A tryptophan in a loop is the landmark of this site on a thioesterase domain-containing protein from Gammaproteobacteria, the target of an 89-residue minibinder. Nothing was tested at the bench: all structures and binding effects are model predictions.

Target sequence: MYHLRVPQTEEELDAYYQFRWEMLRKPLHHPKGSERDAWDAMAHHQMVMDEEGNLVAVGRLYINADNEASIRFMAVHPSVQDKGLGTLMAMTLESVARQEGVKRVTCSAREDAVEFFAKLGFVNQGGNHNPANHADPSFFDDQTHRHAG

Starting binder: MSDDDDDDYPWAFDAPDDEPEEKKREELDELREFLEKAKKNKGGVISPDALLQAKEYISRLLASSEDDEERELAREIYDLLTEMMEASR

Computed backbone of the complex, before any changes:
């Protein structure tokens, strides 16, 4: 059983950012601190915990000046990767965007995650990050991609 | 035959792209625009705590960054945050 939560206490936030670093930066040999950016203070954060209280998924949504939302820092622990938690996280962040009145959601996806987002209705725009895309109304995939193969 | 359906979804979705400095500068520029618009329009009330947390991050970036363009953006953002914090008092 999994619990969706917004990290709020100092302990929850510490675990949230530690998990982000462990999943997304540590394997690339990036130093602690590289998992944070300036948007964290203005963003919406979500995490998923298992029934034992272990953190198993994270994600972030921010909304820019043009009222466009961006999903970043999304990760799911490898031990639970086939449990649909990536889909749960993405759909939860999209729901936050809709509650905020945003009509367009983009993401920065690894190359091997592009099909995951495409199955959720994101449109691959090519290029790296935030290339201009103005196709139809729904949510768009604005993505950067390329990971060392 | 493969179990790719269950393992098609990667566990690390976010990409540090080919040029992380470019992505960082782009996100800083977005934040600068966000703050400018929030200051002008009054519609975006940003909590003092969020302003302070952002300012603390920007201060560390100013102290550690070796990228001139990044520092210029960070300085602009720092000034915006300072003005907004003073206006919210």
């Amino acid at each position: 059983m999994y619990h969706l939560r917004v990290p709020q206490t100092e302990e929850e936030l510490d675990a949230y950012y530690q998990f982000r670093w462990e999943m997304l930066r540590k394997p690339l040999h990036h130093p602690k601190g590289s998992e944070r950016d300036a948007w964290d203070a203005m963003a919406h954060h979500q995490m998923v915990m298992d029934e034992e209280g272990n953190l198993v998924a994270v994600g972030r949504l921010y909304i820019n000046a043009d009222n466009e939302a961006s999903i970043r820092f999304m990760a799911v622990h490898p031990s639970v990767q086939d449990k649909g938690l990536g889909t749960l996280m993405a759909m939860t962040l999209e729901s936050v965007a809709r509650q905020e009145g945003v009509k367009r959601v983009t993401c920065s996806a690894r190359e091997d995650a592009v099909e995951f987002f495409a199955k959720l209705g994101f449109v691959n725009q090519g290029g790296n990050h935030n290339p201009a895309n103005h196709a139809d109304p729904s949510f768009f995939d604005d993505q950067t991609h390329r990971h060392a193969g | 035959m493969s179990d790719d359906d269950d393992d098609d979804y990667p566990w690390a979705f976010d990409a540090p792209d080919d040029e992380p400095e470019e992505k960082k500068r782009e996100e800083l520029d977005e934040l600068r625009e966000f703050l400018e618009k929030a200051k002008k329009n009054k519609g975006g009330v940003i909590s003092p705590d969020a302003l302070l947390q952002a300012k603390e991050y920007i201060s560390r970036l100013l102290a550690s960054s070796e990228d001139d363009e990044e520092r210029e953006l960070a300085r602009e953002i720092y000034d915006l945050l300072t003005e907004m914090m003073e206006a919210s008092r």

That tryptophan, Trp39, lay against Glu30, Leu31 and Phe34 of the binder's first helix. Nearby, a binder loop placed Phe13 in a hydrophobic pocket lined by the target's Met74, Ala75, Val76, Ala113, Phe116 and Phe117. Each mutant was compared with the parent sequence, the best design up to then.

## Mutant 1

E22R/L31E was predicted to be very harmful, and no reliable complex emerged. The binder's Glu22 had made no lasting contact, but its Leu31 had covered the target's Ala38 and Trp39, a nonpolar patch that probably suited a carboxylate poorly.

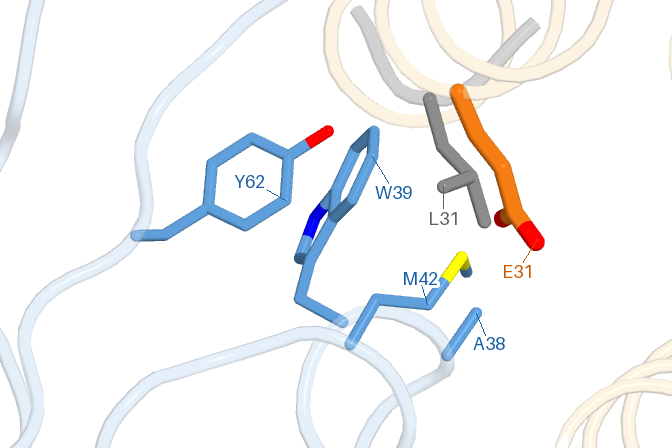
L31E near the target's Ala38, Trp39, Met42 and Tyr62, with the old side chain gray, the new one orange and target residues blue. Here and below, any dashes link polar atoms that lie close in one sampled model; a bond that most other predictions lack is treated as absent in the text.

## Mutant 2

With P16D/E30T, computed binding went down. Binder loop position 16 lost its faint touch on the target's Leu28. In the helix, the shorter Thr30 hydrogen-bonded to the target's Trp39 but gave up glutamate's bonds to Tyr62 and Asn64, perhaps for lack of reach.

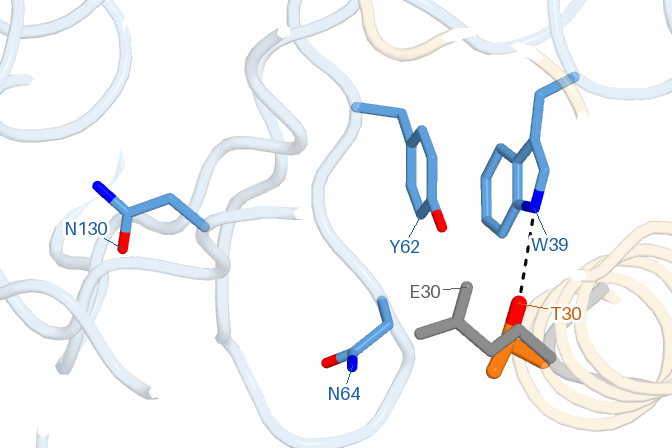
E30T with the target's Trp39, Tyr62 and Asn64.

## Mutant 3

L35M/A50M was far inferior by the score. Both methionines, one on each helix, settled against the target's Met42, but the binder's Glu27 lost its salt bridge to Arg72 and its Glu30 the bond to Tyr62. The added bulk may have disturbed the first helix.

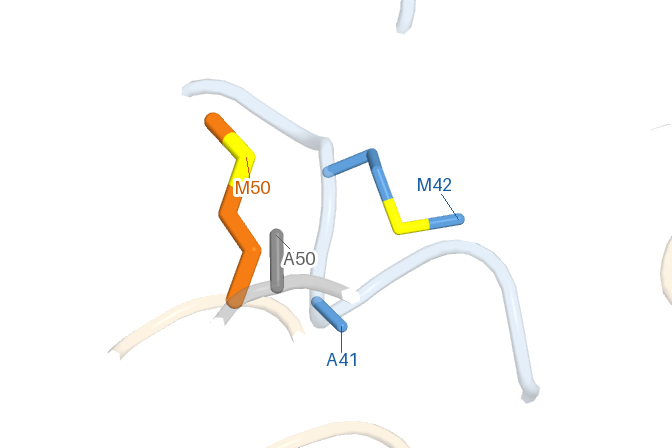
A50M beside the target's Ala41 and Met42.

## Mutant 4

F13Y/A15Y was predicted to stabilize the complex and became the parent sequence. The binder's Tyr13 kept the pocket and the backbone bond to the target's Met74, though not that to Arg110. Tyr15 reached the target's His129, where alanine had only grazed its neighbors. Either ring could have supplied the gain.

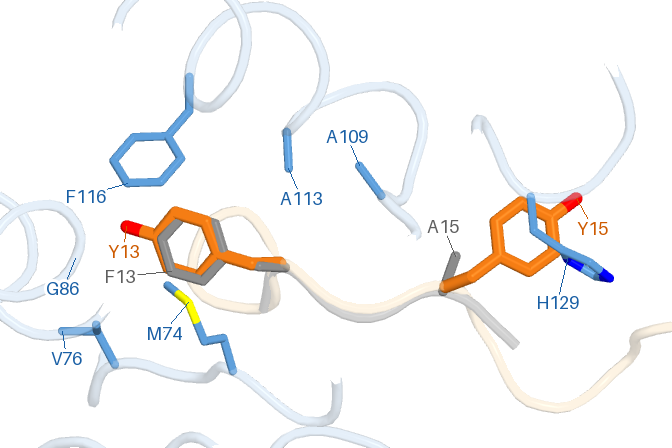
F13Y/A15Y with the target's Met74, Val76, Phe116 and His129.

## Mutant 5

P10R/P16V was predicted to be helpful and was carried forward too. The binder's Arg10 hardly met the target, while its Val16 added the target's Leu24 to proline's contact with Leu28. Binder Trp11 gained a bond to the target's Met23 backbone, and binder Glu19 a salt bridge to Arg72. Removing the prolines may have let the loop settle.

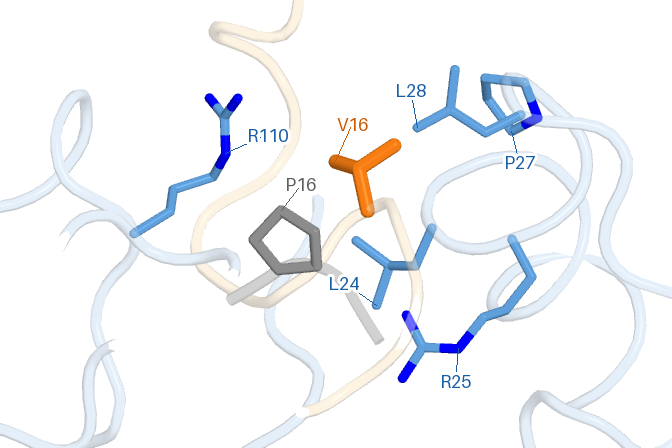
P16V near the target's Leu24 and Leu28.

## Mutant 6

K23R/E27R was less likely to bind, by the model. In the first helix, position 23 lost contact with the target's Arg72 and Ser108. Position 27 traded its Arg72 salt bridge for packing on the target's Trp39 and Tyr62, and the binder shifted. Losing that charge pair plausibly contributed.

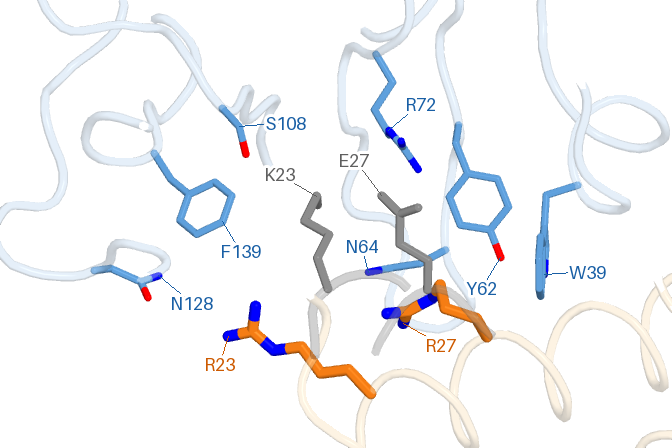
K23R/E27R with the target's Trp39, Tyr62, Arg72 and Ser108.

## Mutant 7

Computed binding fell sharply with Y9L/A50N. The binder's Tyr9 had rested on the target's Pro27, its backbone bonded to Arg110. Leucine moved to the target's Phe116, and binder Tyr13 lost part of its pocket. The binder's Asn50 gained a bond to the target's Ala41 backbone, apparently too little compensation.

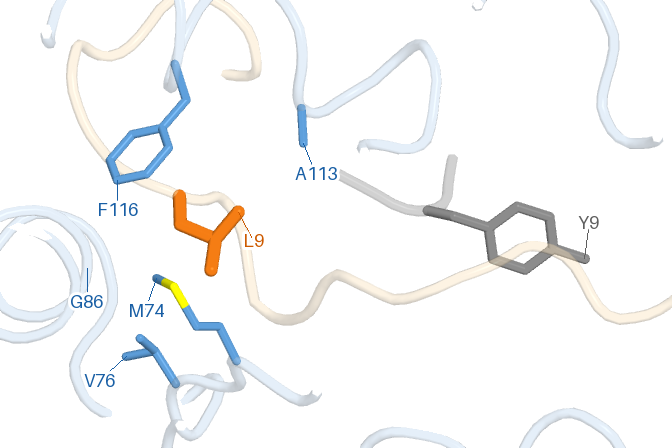
Y9L near the target's Val76 and Phe116, with the old binder laid onto the new pose.

## Mutant 8

D8E/Q53S was predicted to be harmless but no gain, so the parent sequence stayed. Binder loop position 8 had no stable contact either way, and second-helix position 53 only brushed the target's Ala41. Both seemed peripheral.

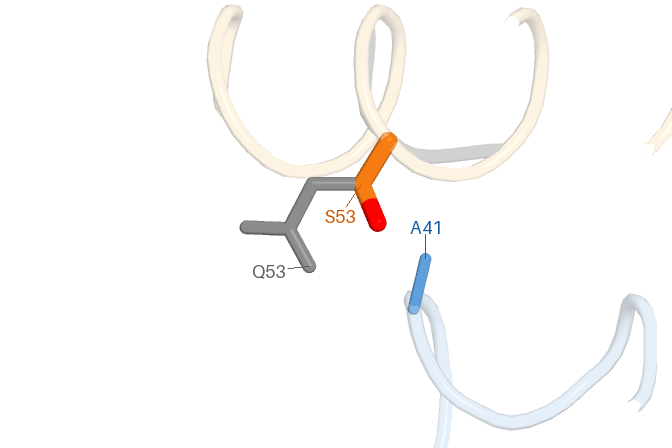
Q53S beside the target's Ala41.

## Mutant 9

Y9M/W11Y was predicted to destabilize the complex. The binder's Met9 left the target's Pro27 for Gln81. Its Tyr11 lay on the target's Val76 and Gln81, without tryptophan's bonds to the Met23 and Val76 backbones. The loop appeared to have slipped.

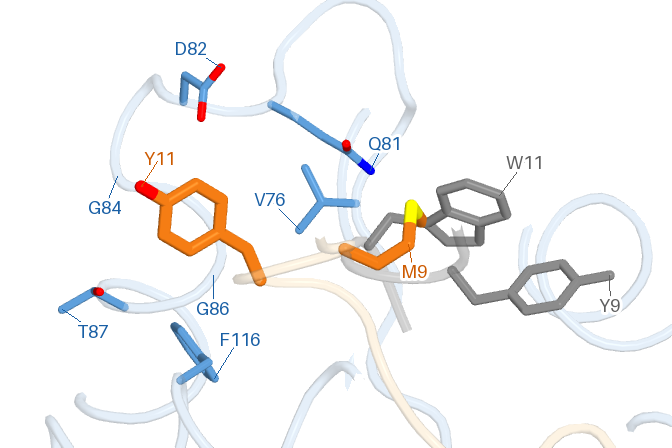
Y9M/W11Y near the target's Val76 and Gln81, with the old binder laid onto the new pose.

## Mutant 10

A50L/I58V scored far below the parent sequence, with no dependable placement. In the second helix, Ala50 had sat against the target's Ala41, while Ile58 had only skimmed Ala38. As with methionine and asparagine, a larger residue at binder position 50 may have lacked room.

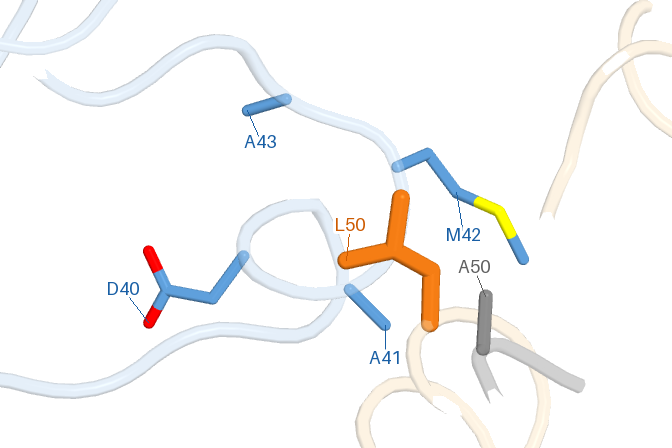
A50L near the target's Ala41 and Met42, with the variant laid onto the earlier pose.

## Mutant 11

Y9I/W11F was inferior by the score. The pose shifted as the binder's Phe11 entered the pocket and its Ile9 moved to the target's Phe116. Binder Tyr13 lost the target's Met74, Ala75 and Val76, suggesting that the rings competed for one site.

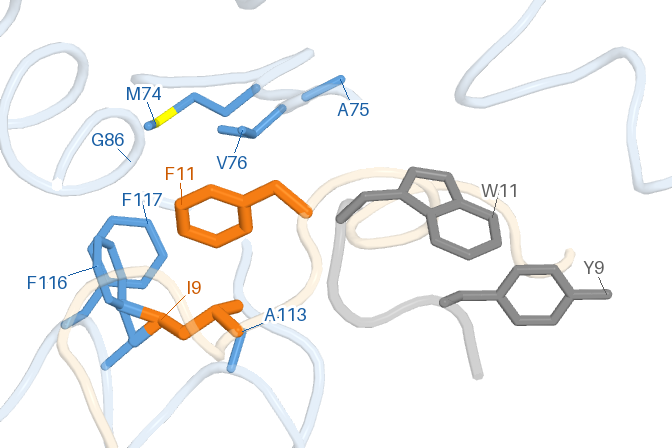
Y9I/W11F with the target's Met74, Ala113, Phe116 and Phe117.

## Mutant 12

The model made Y15M/Y57H much less likely to bind. In the parent sequence, binder Tyr15 touched the target's His134 and bonded through its backbone to Arg25; methionine met Arg72 instead. On the second helix, the smaller His57 kept the target's Asp37 and Ala38 but lost Arg36. The binder shifted, perhaps loosened at both places.

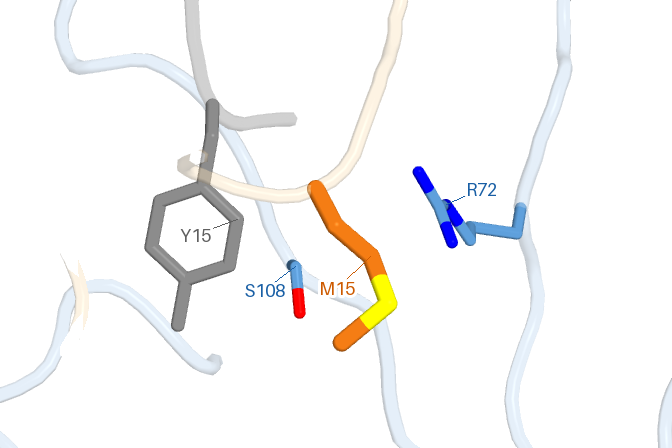
Y15M near the target's Arg72 and Ser108, with the old binder laid onto the new pose.

## Mutant 13

Y13F/E30Q was predicted to be strongly harmful. The binder's Phe13 stayed in the pocket but lost the target's Val76 and the backbone bond to Arg110, which the parent sequence had regained. Its Gln30 kept only the bond to the target's Tyr62. Since phenylalanine had served at the start, losing glutamate's charge and contacts may have mattered too.

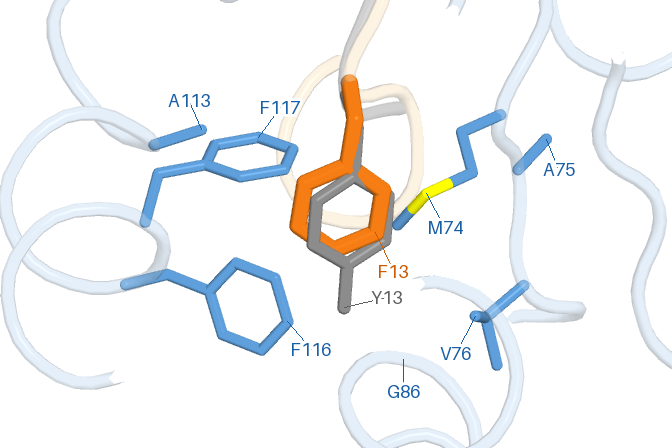
Y13F among the target's Met74, Val76, Phe116 and Phe117.

## Mutant 14

W11Y/Y13W left computed binding about level and was not kept. The binder's Trp13 filled the pocket out to the target's Gly86. This time binder Tyr11 retained the target's Pro78 and the Val76 backbone bond, hinting that Y9M had caused the trouble in mutant 9.

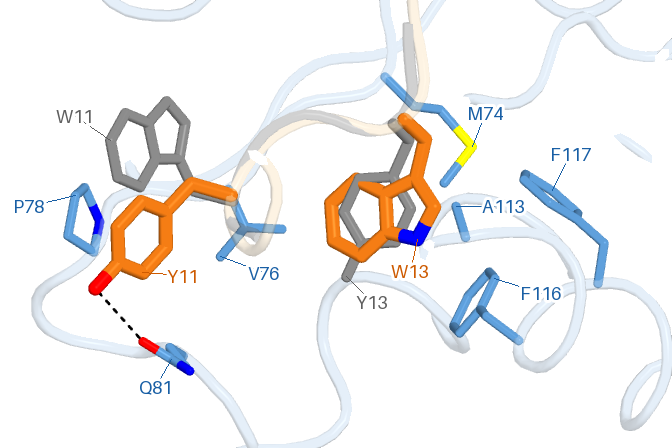
W11Y/Y13W with the target's Val76, Pro78, Phe116 and Phe117.

## Mutant 15

E27K/F34A was predicted to destabilize the complex severely. The binder's Lys27 replaced the salt bridge to the target's Arg72 with a like-charge pairing. Its Ala34 left Trp39 and scarcely reached Met42, both formerly under the phenylalanine ring. The binder shifted, probably having lost both attraction and nonpolar cover.

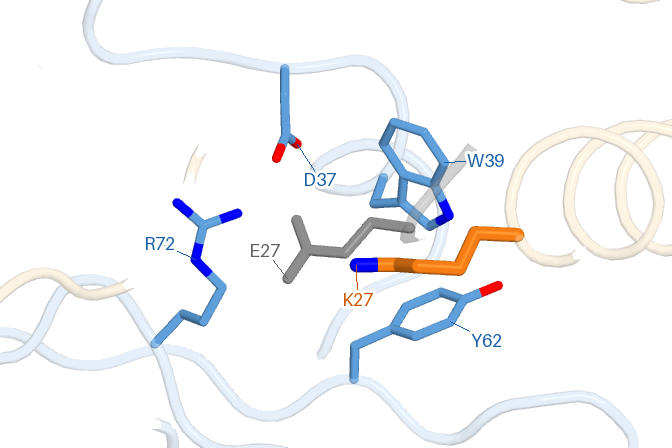
E27K with the target's Asp37, Trp39, Tyr62 and Arg72.

## Mutant 16

L28I/L31W was greatly inferior by the score, and the model found no trustworthy pose. The binder's Leu28 had only grazed the target's Ala38, making position 31 the likelier cause. Tryptophan may have been too bulky for leucine's place against the target's Ala38 and Trp39.

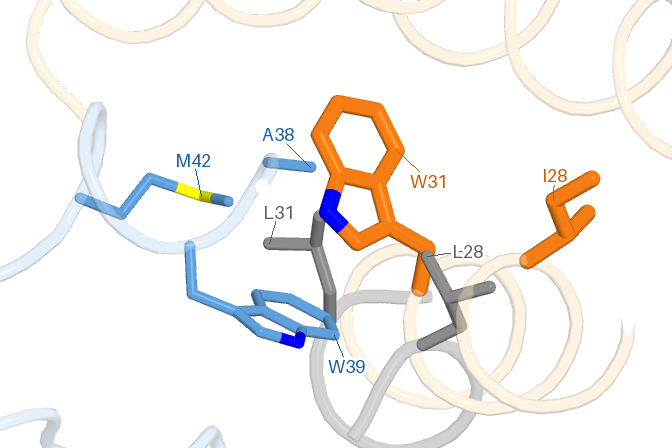
L28I/L31W beside the target's Ala38, Trp39 and Met42.

## Mutant 17

Y9F/E27D sent computed binding steeply down. The binder's Asp27 preserved glutamate's contacts, but its Phe9 left the target's Pro27 for the pocket. The pose shifted, and binder Trp11 lost its bonds to the target's Met23 and Val76. Without a hydroxyl, residue 9 may have been drawn toward nonpolar surface, as its earlier replacements seemed to be.

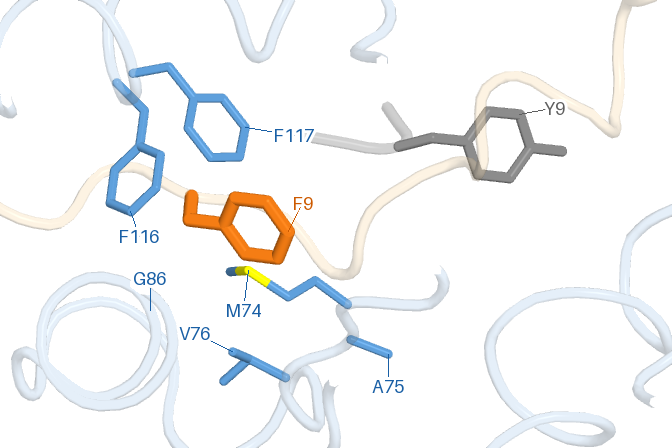
Y9F near the target's Met74, Val76 and Phe116, with the old binder laid onto the new pose.

## Mutant 18

P20T/K23W was predicted to be harmful. Binder loop position 20 stayed clear of the target, while Trp23 lost lysine's contacts with the target's Arg72 and Ser108. Binder Glu19 also lost its Arg72 salt bridge. Lysine's bond to Ser108 may have outweighed the nearby like charge.

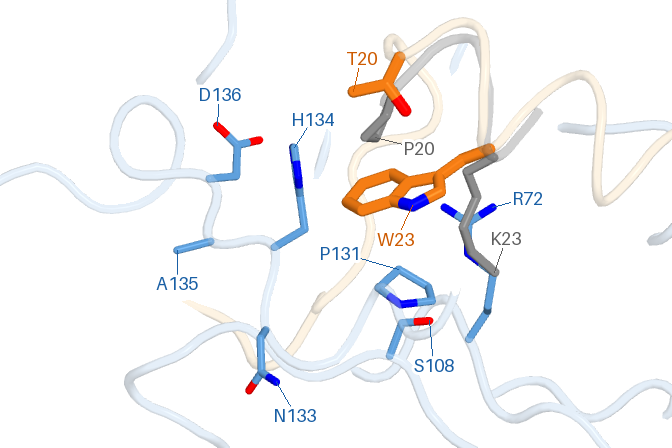
P20T/K23W with the target's Arg72, Ser108 and His134.

## What the target wants

The best design was mutant 5, carrying P10R/F13Y/A15Y/P16V. It was predicted to bind better than the start, with a confidently modelled interface.

Final binder: MSDDDDDDYRWAYDYVDDEPEEKKREELDELREFLEKAKKNKGGVISPDALLQAKEYISRLLASSEDDEERELAREIYDLLTEMMEASR

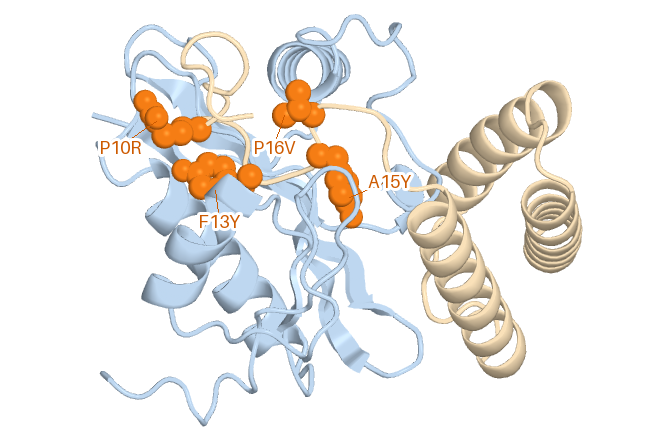
The final complex, with the target pale blue, the binder pale orange and changed side chains as orange spheres.

Changes came in pairs, so individual preferences remained inferences. In the binder's loop, the predictions favored an aromatic residue at 13 for the hydrophobic pocket, tryptophan or tyrosine at 11 beside the target's Pro78, and valine at 16 against its Leu24 and Leu28. They also favored tyrosines at 9 and 15.

On the binder's helices, they favored Leu31 and Phe34 over the target's Trp39, Glu30 for its Tyr62 and Asn64, an acid at 27 for its Arg72, and Lys23 for its Ser108. A small Ala50 and a broad Tyr57 completed the face.

The predictions argued against positive charge at binder position 27, charge or bulk at 31, anything larger at 50, and nonpolar replacements at 9 that could pull the loop out of place.